# Fitting a minibinder to an Escherichia coli helix-turn-helix protein

How does a small protein cover an oily surface that has charged and polar groups at its edges? That is the problem at this site on a helix-turn-helix domain-containing protein from Escherichia coli, where leucine, methionine and aromatic side chains lie beside arginine and histidine. Every structure and binding outcome here is computed, and none is measured.

Target sequence: PMTSLKTSIKTITYLSDIGCLEIQGASLASKKGFLPLLLGGMLSVAGRVRHIICTDFSRQWKLRDVSSRLYMSESQLKKKLKEEGCSFTGVLLDVRMGYARRLLQARLPVNRVAAQCGYVSTSYFICVFRECFGVTPHRMLALQEHGQHKSEC

Starting binder, 63 residues: SSMMEEALEEMREMLEEYKKKDPNNKLVDKAMKRLEEMMSNGYSPEPLTELKLAFVAVMEQFQ

Predicted complex (target, then binder):
Amino acid sequence: PMTSLKTSIKTITYLSDIGCLEIQGASLASKKGFLPLLLGGMLSVAGRVRHIICTDFSRQWKLRDVSSRLYMSESQLKKKLKEEGCSFTGVLLDVRMGYARRLLQARLPVNRVAAQCGYVSTSYFICVFRECFGVTPHRMLALQEHGQHKSEC
Amino acid sequence: SSMMEEALEEMREMLEEYKKKDPNNKLVDKAMKRLEEMMSNGYSPEPLTELKLAFVAVMEQFQ
């Protein structure tokens, strides 16, 4: 169900930033070993942005909505994201497309997937999805089923 | 105690150190309040996320 899928995506995002924690963990080197694990994924600004977006995937997140929750100005947020090699729109796109894939795996209709990822236009969503993954959402569903069977061969 | 309780205690220690460096810092006060509420009311995901965001913002102020 959707609640279980959202939990799984949050867990994956949380865990995927553990490597970033290790690189940034030098400033935490004098701390007890459990605080870095608790903060995993939040030491990078991009990781914090991802966590915020994951609280409501369908919301029309604007830069100001996220910057205020991070206790920084829009200019500071843009600067820090650029220093990390990314942008707000890029992070938002990545989170939404990852969530979209999970919803498709749960077999939600494409129009419902688009809406739950924050897209007003299903046709625009399909274009963005294709640009990101190289195939349409409908094609990806077909490939997932056949790919799994074919990979066993 | 649990790994969560140990992590929250370490967070408290760091917040107390930051409070000494800047006693009038409102963000430190906000993080400390959220930590106290979390420890009094027990774990739940949304308050924990808000605590973590406030704490990391504090850490960045004191870099």

The binder has three helices. The first lies along the target's Phe34, Leu35 and Leu38, the second reaches target Tyr71, and the third runs across target Leu39, Met42 and Arg48. Each candidate is compared with the parent sequence, the best design so far.

## E6N

What happens when the binder's Glu6, in the first helix, becomes asparagine?

Predicted affinity is about the same. The shorter, neutral side chain still rests against target Phe34, suggesting that this contact needs no negative charge. The edit is not kept.

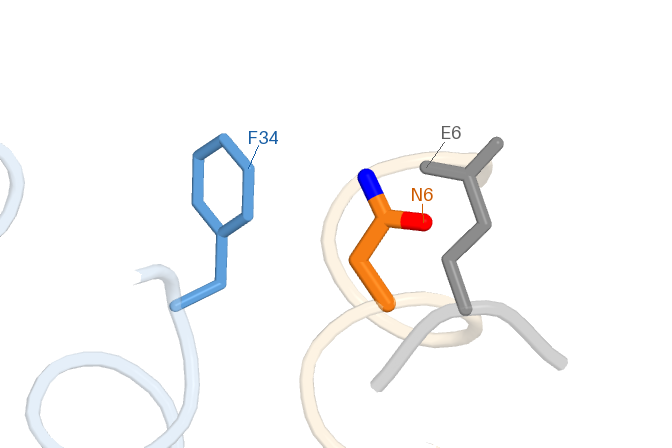
E6N beside target Phe34, with the old side chain gray, the new one orange and the target's residues blue. Dashes in these pictures mark polar contacts in a single prediction; the description keeps to bonds found in a majority of the models.

## M3I, E10D and K52W

How does the binder respond to M3I and E10D in the first helix with K52W in the third?

The modelled interaction gets much weaker, and the binder cannot be placed reliably. In the parent sequence, Met3 meets target Phe34, and Glu10 meets target Lys32 and Leu35. Lys52 lies across target Leu38, Leu39 and Met42 and hydrogen-bonds to the Leu38 backbone. A bulky tryptophan may not fit there, but no single edit can be blamed. All three are dropped.

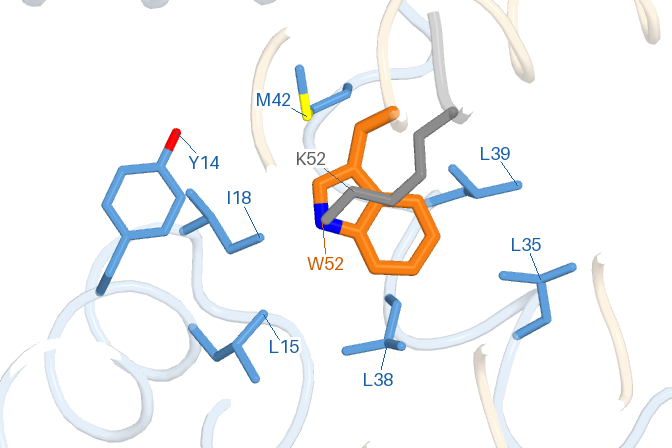
K52W with nearby target residues, including Leu35, Leu38, Leu39 and Met42.

## M59Q

Can glutamine stand in for the binder's Met59, late in the third helix?

M59Q leaves predicted binding essentially unchanged. Methionine's contact with target Leu28 is lost, and glutamine only grazes target Leu39. New contacts elsewhere, from binder Met3 to target Glu22 and from binder Pro45 and Leu48 to target Tyr14, may compensate. The parent sequence stays.

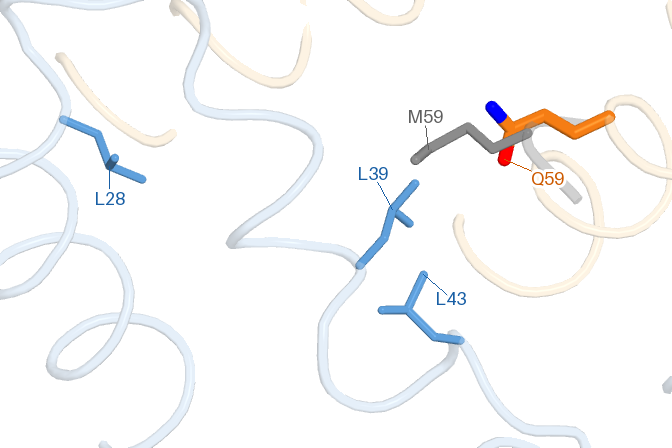
M59Q with target Leu28, Leu39 and Leu43.

## E46S

What does trimming the binder's Glu46, early in the third helix, to serine do?

The candidate is expected to bind about as well as before. Neither side chain keeps a lasting contact with the target, so the lost charge seems to matter little. Glutamate remains.

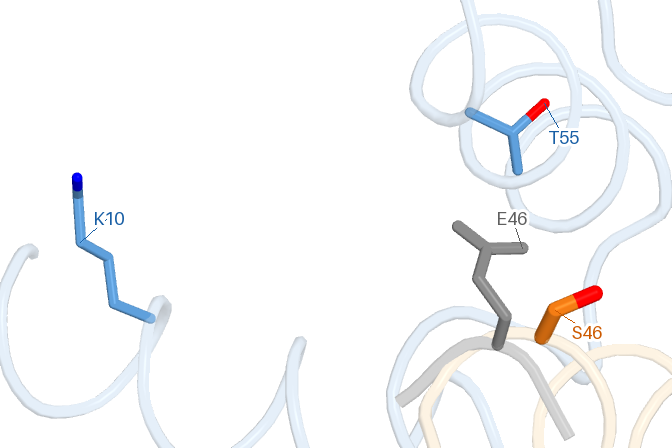
E46S with target Lys10 and Thr55.

## V56K

What follows when the binder's Val56, in the third helix, becomes lysine?

V56K is predicted to weaken binding, and the binder's position becomes uncertain. Valine sits against target Arg48, which also forms a salt bridge with binder Glu60. Lysine probably suits this spot poorly because it brings a long, positive side chain up to another. It is not adopted.

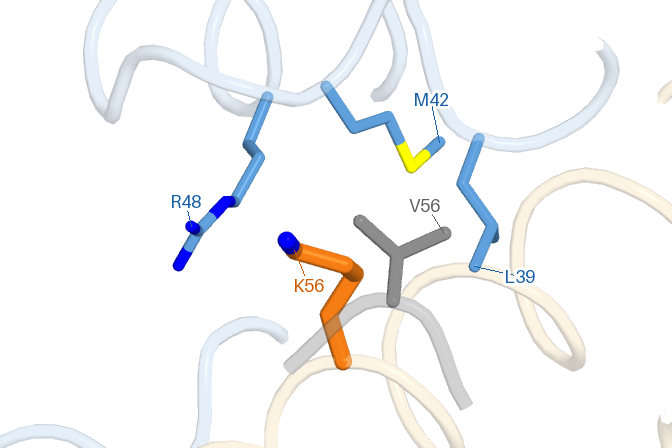
V56K with target Leu39, Met42 and Arg48.

## L8I

Does it matter whether the binder's first helix carries Leu8 or isoleucine?

With L8I, predicted affinity holds roughly steady, although the binder shifts on the target. Both isomers only brush target Leu38, so their different branching probably counts for little. Leucine stays.

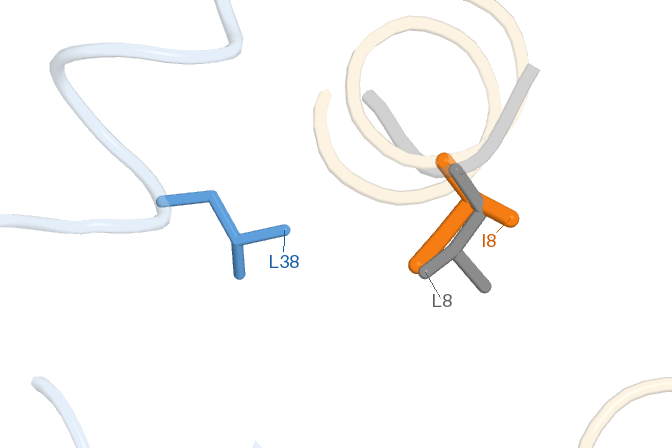
L8I near target Leu38, with the old binder laid onto the new pose.

## A7G

What comes of removing the methyl group of the binder's Ala7, in the first helix?

A7G makes no clear difference to the modelled interaction. Alanine nestles against target Phe34 and Leu38, whereas glycine makes only faint contact with them and with target Leu35. Neighbors may make up the loss, as binder Met3, Leu8 and Glu10 gain contacts with target Leu37, Leu38 and Phe34, respectively. Alanine is retained.

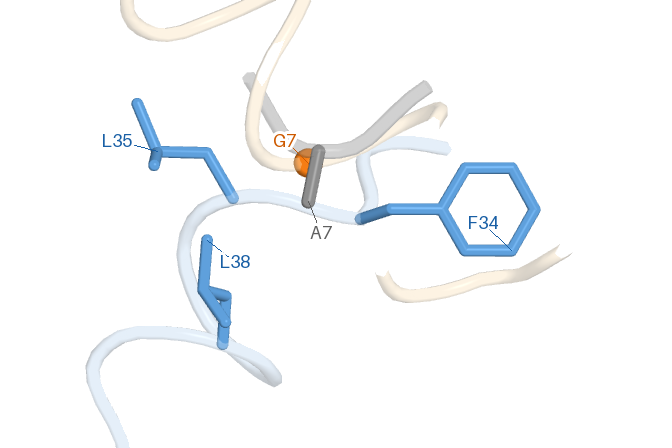
A7G with target Phe34, Leu35 and Leu38.

## L53V

How does valine compare with the binder's Leu53, midway along the third helix?

L53V is predicted to strengthen binding. Leucine touches target Met42, Arg48 and Ile52. Valine keeps Met42 and Ile52 and trades Arg48 for target Leu70 and Tyr71, a more hydrophobic setting. Binder Glu46 also reaches target Thr55, and binder Thr49 reaches target His51, so the shorter side chain may let the helix settle closer. This candidate becomes the parent sequence.

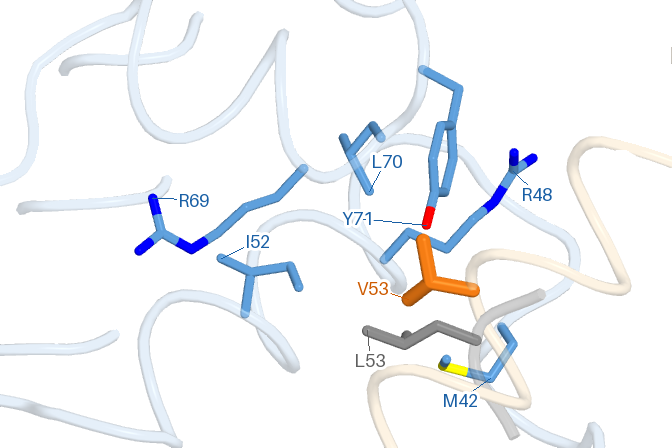
L53V among target Met42, Arg48, Ile52, Arg69, Leu70 and Tyr71.

## V56Q

What does glutamine do in place of the binder's Val56?

Predicted affinity is lower with V56Q. Glutamine keeps the contact with target Arg48 and adds target Met42, while binder Met59 gains target Leu39, so lost contacts do not explain the result. Lysine and glutamine are both longer and more polar than valine, which suggests that this position prefers something compact and nonpolar. Valine stays.

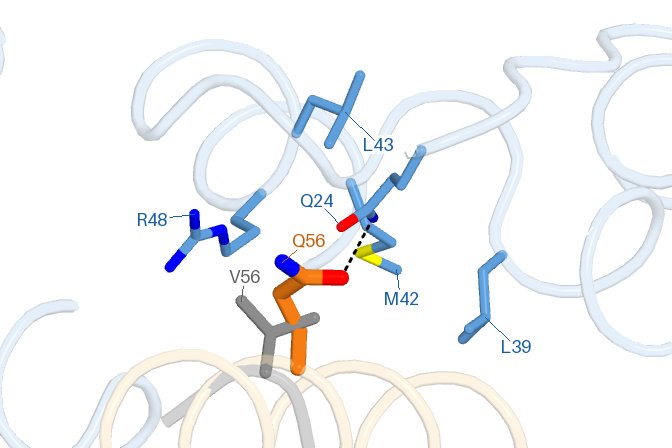
V56Q with nearby target residues, including Leu39, Met42 and Arg48.

## V53K

And what if the binder's Val53 becomes lysine?

The candidate is expected to be a much weaker binder, with no dependable placement on the target. Valine is surrounded by target Met42, Ile52, Leu70 and Tyr71. Lysine would push a charge into that largely oily pocket, probably giving up water without finding a partner. The edit is discarded.

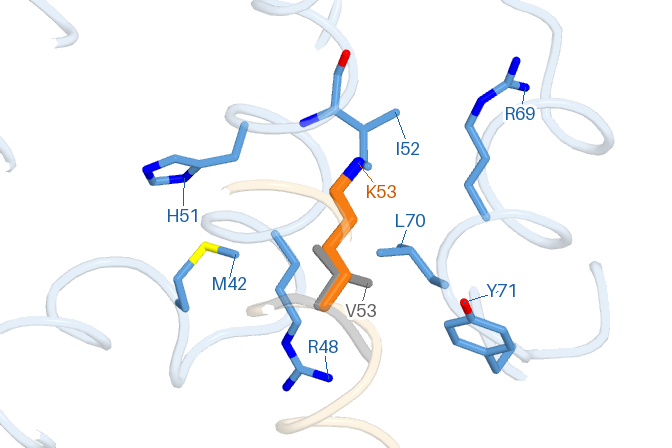
V53K laid onto the earlier design's pose, near target residues including Met42, Ile52, Leu70 and Tyr71.

## F55L

Is leucine interchangeable with the binder's Phe55, in the third helix?

The modelled interaction gets weaker with F55L. Both side chains contact target Leu35 and Leu39, and binder Met11 even gains target Leu38, so the contacts alone give no reason. The broad aromatic ring may simply cover the two leucines more fully. Phenylalanine is kept.

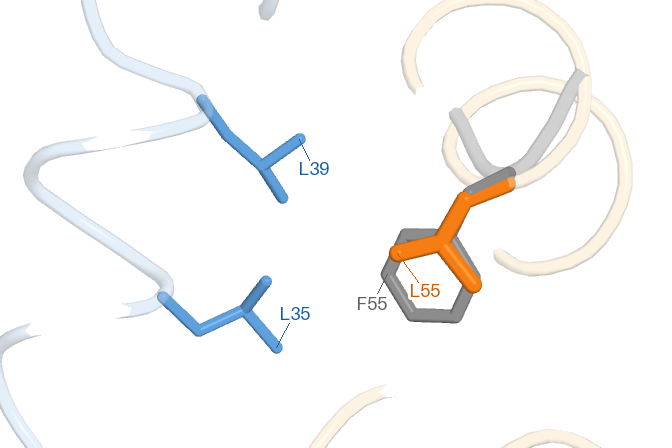
F55L against target Leu35 and Leu39.

## S1Q, E6Q and E46S

What is the combined effect of S1Q at the binder's N-terminus, E6Q and E46S?

Predicted binding stays about level. Binder position 1 has no persistent target contact either way, and Gln6 meets target Phe34 as glutamate does. Ser46 only skims target Thr55, which Glu46 leans on, so that contact appears dispensable. None of the edits is carried forward.

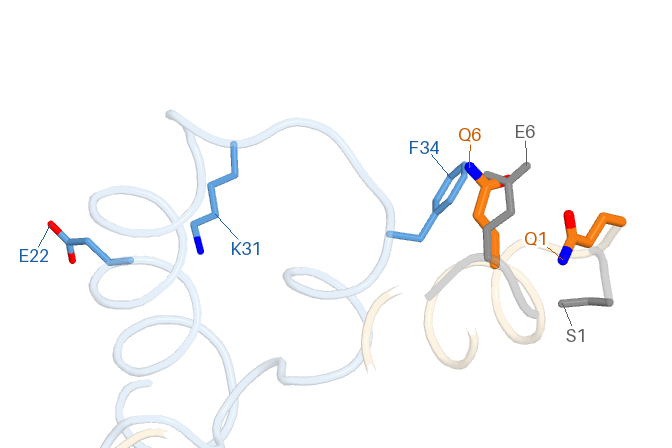
E6Q and S1Q with target Glu22, Lys31 and Phe34.

## E10D, E46R and E60G

How does the binder fare with E10D in the first helix and E46R and E60G in the third?

Predicted affinity is far lower, and the binder moves on the target. Asp10 still touches target Leu35 but lacks the hydrogen bond that Glu10 makes to its backbone. Gly60 gives up the salt bridge with target Arg48. Arg46 keeps its contact with target Thr55 and adds a hydrogen bond to that residue's backbone. The lost polar links are plausible causes, though their effects cannot be separated. The parent sequence stands.

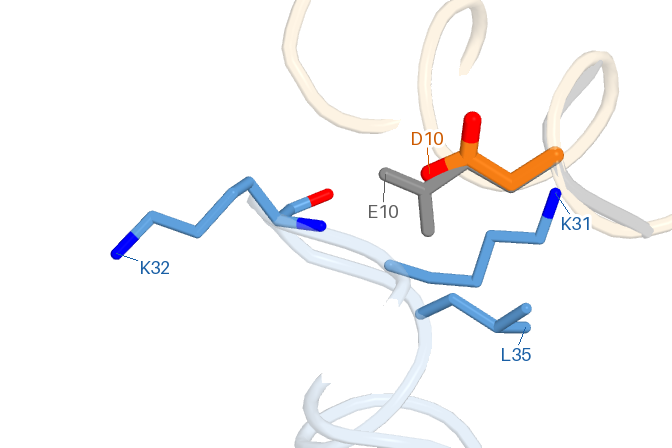
E10D with target Lys31, Lys32 and Leu35, the old binder laid onto the new pose.

## T49V

What changes when the binder's Thr49, in the third helix, becomes valine?

The candidate is expected to be a stronger binder. Valine keeps threonine's contacts with target His51 and Thr55 and adds target Ile52. The two side chains are nearly the same shape, with a methyl replacing a hydroxyl, so the gain probably comes from offering isoleucine a nonpolar neighbor. T49V joins L53V in the parent sequence.

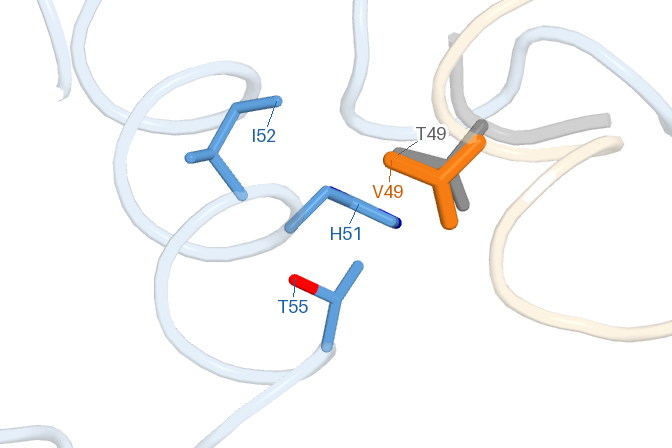
T49V with target His51, Ile52 and Thr55.

## A7N, V53T and A54L

What do A7N in the first helix and V53T and A54L in the third do together?

They are predicted to weaken binding sharply, leaving no trustworthy bound arrangement. Binder Ala7 fits against target Phe34 and Leu38, and binder Ala54 against target Tyr71, so larger side chains could crowd either spot. Threonine would also put a hydroxyl into the hydrophobic pocket around binder Val53. Any of these could be responsible, and none is kept.

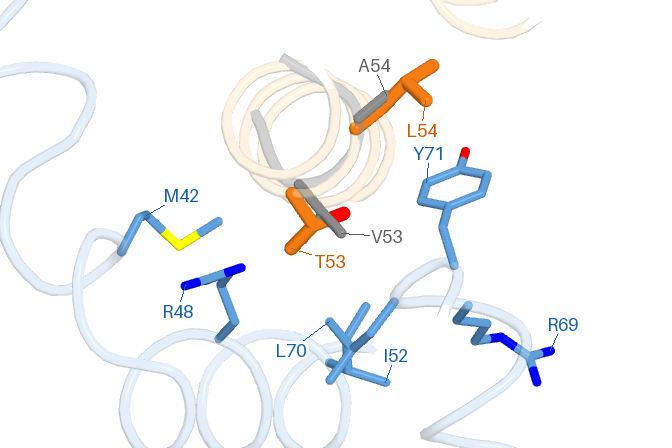
V53T and A54L laid onto the earlier design's pose, near target residues including Met42, Ile52, Leu70 and Tyr71.

## E10M

How does methionine serve in place of the binder's Glu10?

E10M lowers predicted affinity. Methionine still contacts target Leu35 but cannot reproduce glutamate's hydrogen bond to its backbone, and a new hydrogen bond from binder Arg34 to target Tyr71 does not make up the difference. Since aspartate also lacks the backbone bond, both reach and a polar tip seem to matter. Glutamate stays.

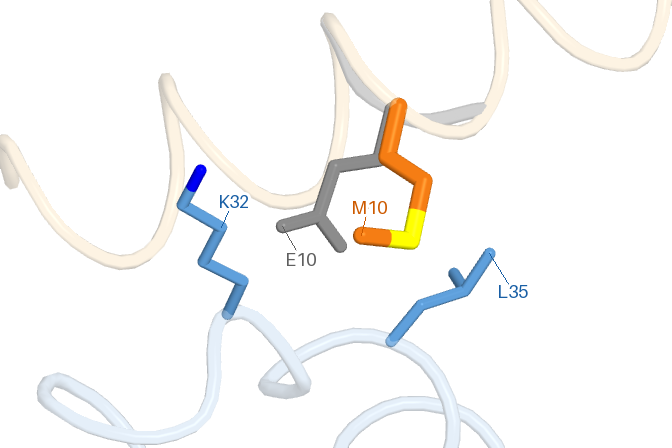
E10M with target Lys32 and Leu35, the old binder laid onto the new pose.

## M14V, V53A and E60R

What results from M14V in the binder's first helix alongside V53A and E60R?

The modelled interaction gets far weaker, and no reliable pose emerges. Binder Met14 has only a glancing contact with target Leu35 to lose. Ala53 could leave its pocket underfilled, and Arg60 would replace the salt bridge to target Arg48 with like charges facing each other. These explanations remain untested individually, and the candidate is set aside.

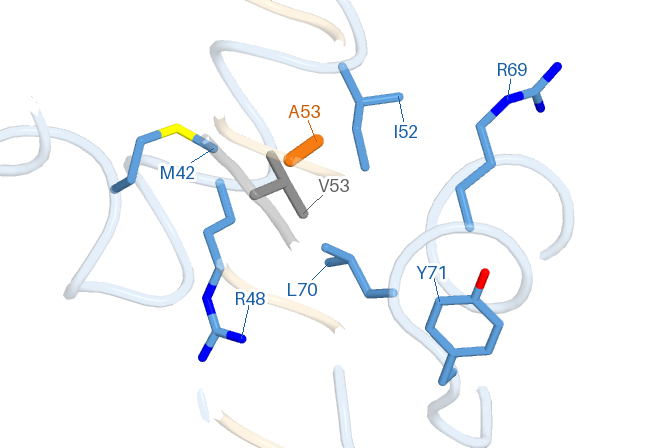
V53A among target Met42, Arg48, Ile52, Arg69, Leu70 and Tyr71.

## A7G with Val49 and Val53 in place

How does A7G behave in the current parent sequence?

Predicted affinity is again about the same. Glycine makes only light contact with target Phe34, Leu35 and Leu38. Binder Leu8 gains target Leu38, while binder Glu10 reaches target Lys32 and hydrogen-bonds to the target's Phe34 backbone, perhaps offsetting the missing methyl. Alanine remains.

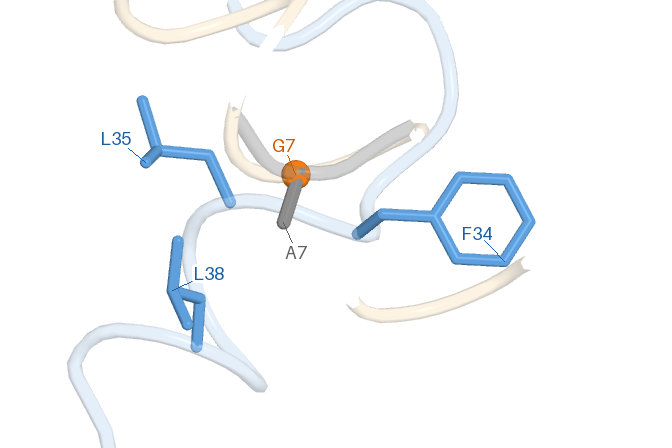
A7G with target Phe34, Leu35 and Leu38, the old binder laid onto the new pose.

## E6Q, R34M and E46K

What happens with one edit in each binder helix: E6Q, R34M and E46K?

Together they are predicted to strengthen binding. Gln6 keeps the contact with target Phe34, and Lys46 the one with target Thr55. Binder Arg34 only grazes target Tyr71, and methionine there has no regular target contact. These contacts do not explain the gain. The binder's net charge becomes less negative, which might contribute, but no edit can be credited alone. All three are carried forward.

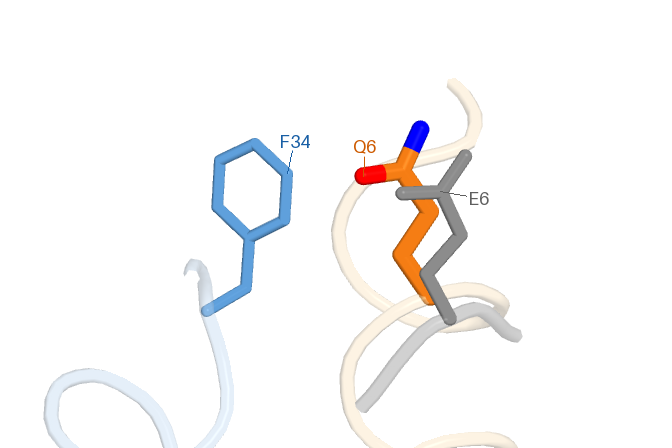
E6Q beside target Phe34.

## What does this target want from a binder?

The best design carries E6Q, R34M, E46K, T49V and L53V. Its predicted affinity is far higher than that of the starting binder, and its interface is modelled with confidence.

Final binder: SSMMEQALEEMREMLEEYKKKDPNNKLVDKAMKMLEEMMSNGYSPKPLVELKVAFVAVMEQFQ

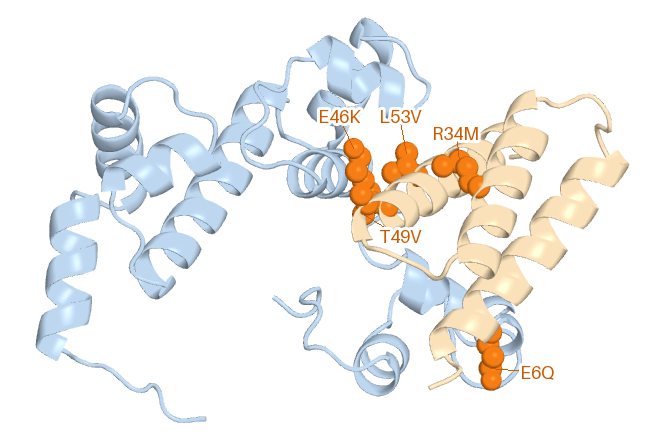
The whole final complex, with the target pale blue, the binder pale orange and the side chains that differ from the start as orange spheres.

The predictions favor compact, nonpolar side chains along the binder's third helix: Val49 by target His51 and Thr55, Val53 against target Ile52 and Leu70, and Val56 beside target Arg48. Over target Leu35 and Leu39, they prefer phenylalanine to leucine at binder position 55.

They also favor keeping the polar links around that core. Binder Glu10 hydrogen-bonds to the target backbone at Phe34 and Leu35, binder Lys52 does so at target Leu38, and binder Glu60 pairs with target Arg48. Of these, only Glu10 is tested by an edit of its own.

Binder positions 6, 8, 46 and 59 appear more tolerant, and position 7 accepts alanine or glycine. The predictions argue for avoiding a charge at position 53, long polar side chains at position 56, and any replacement at position 10 that gives up the hydrogen bond to the target's backbone.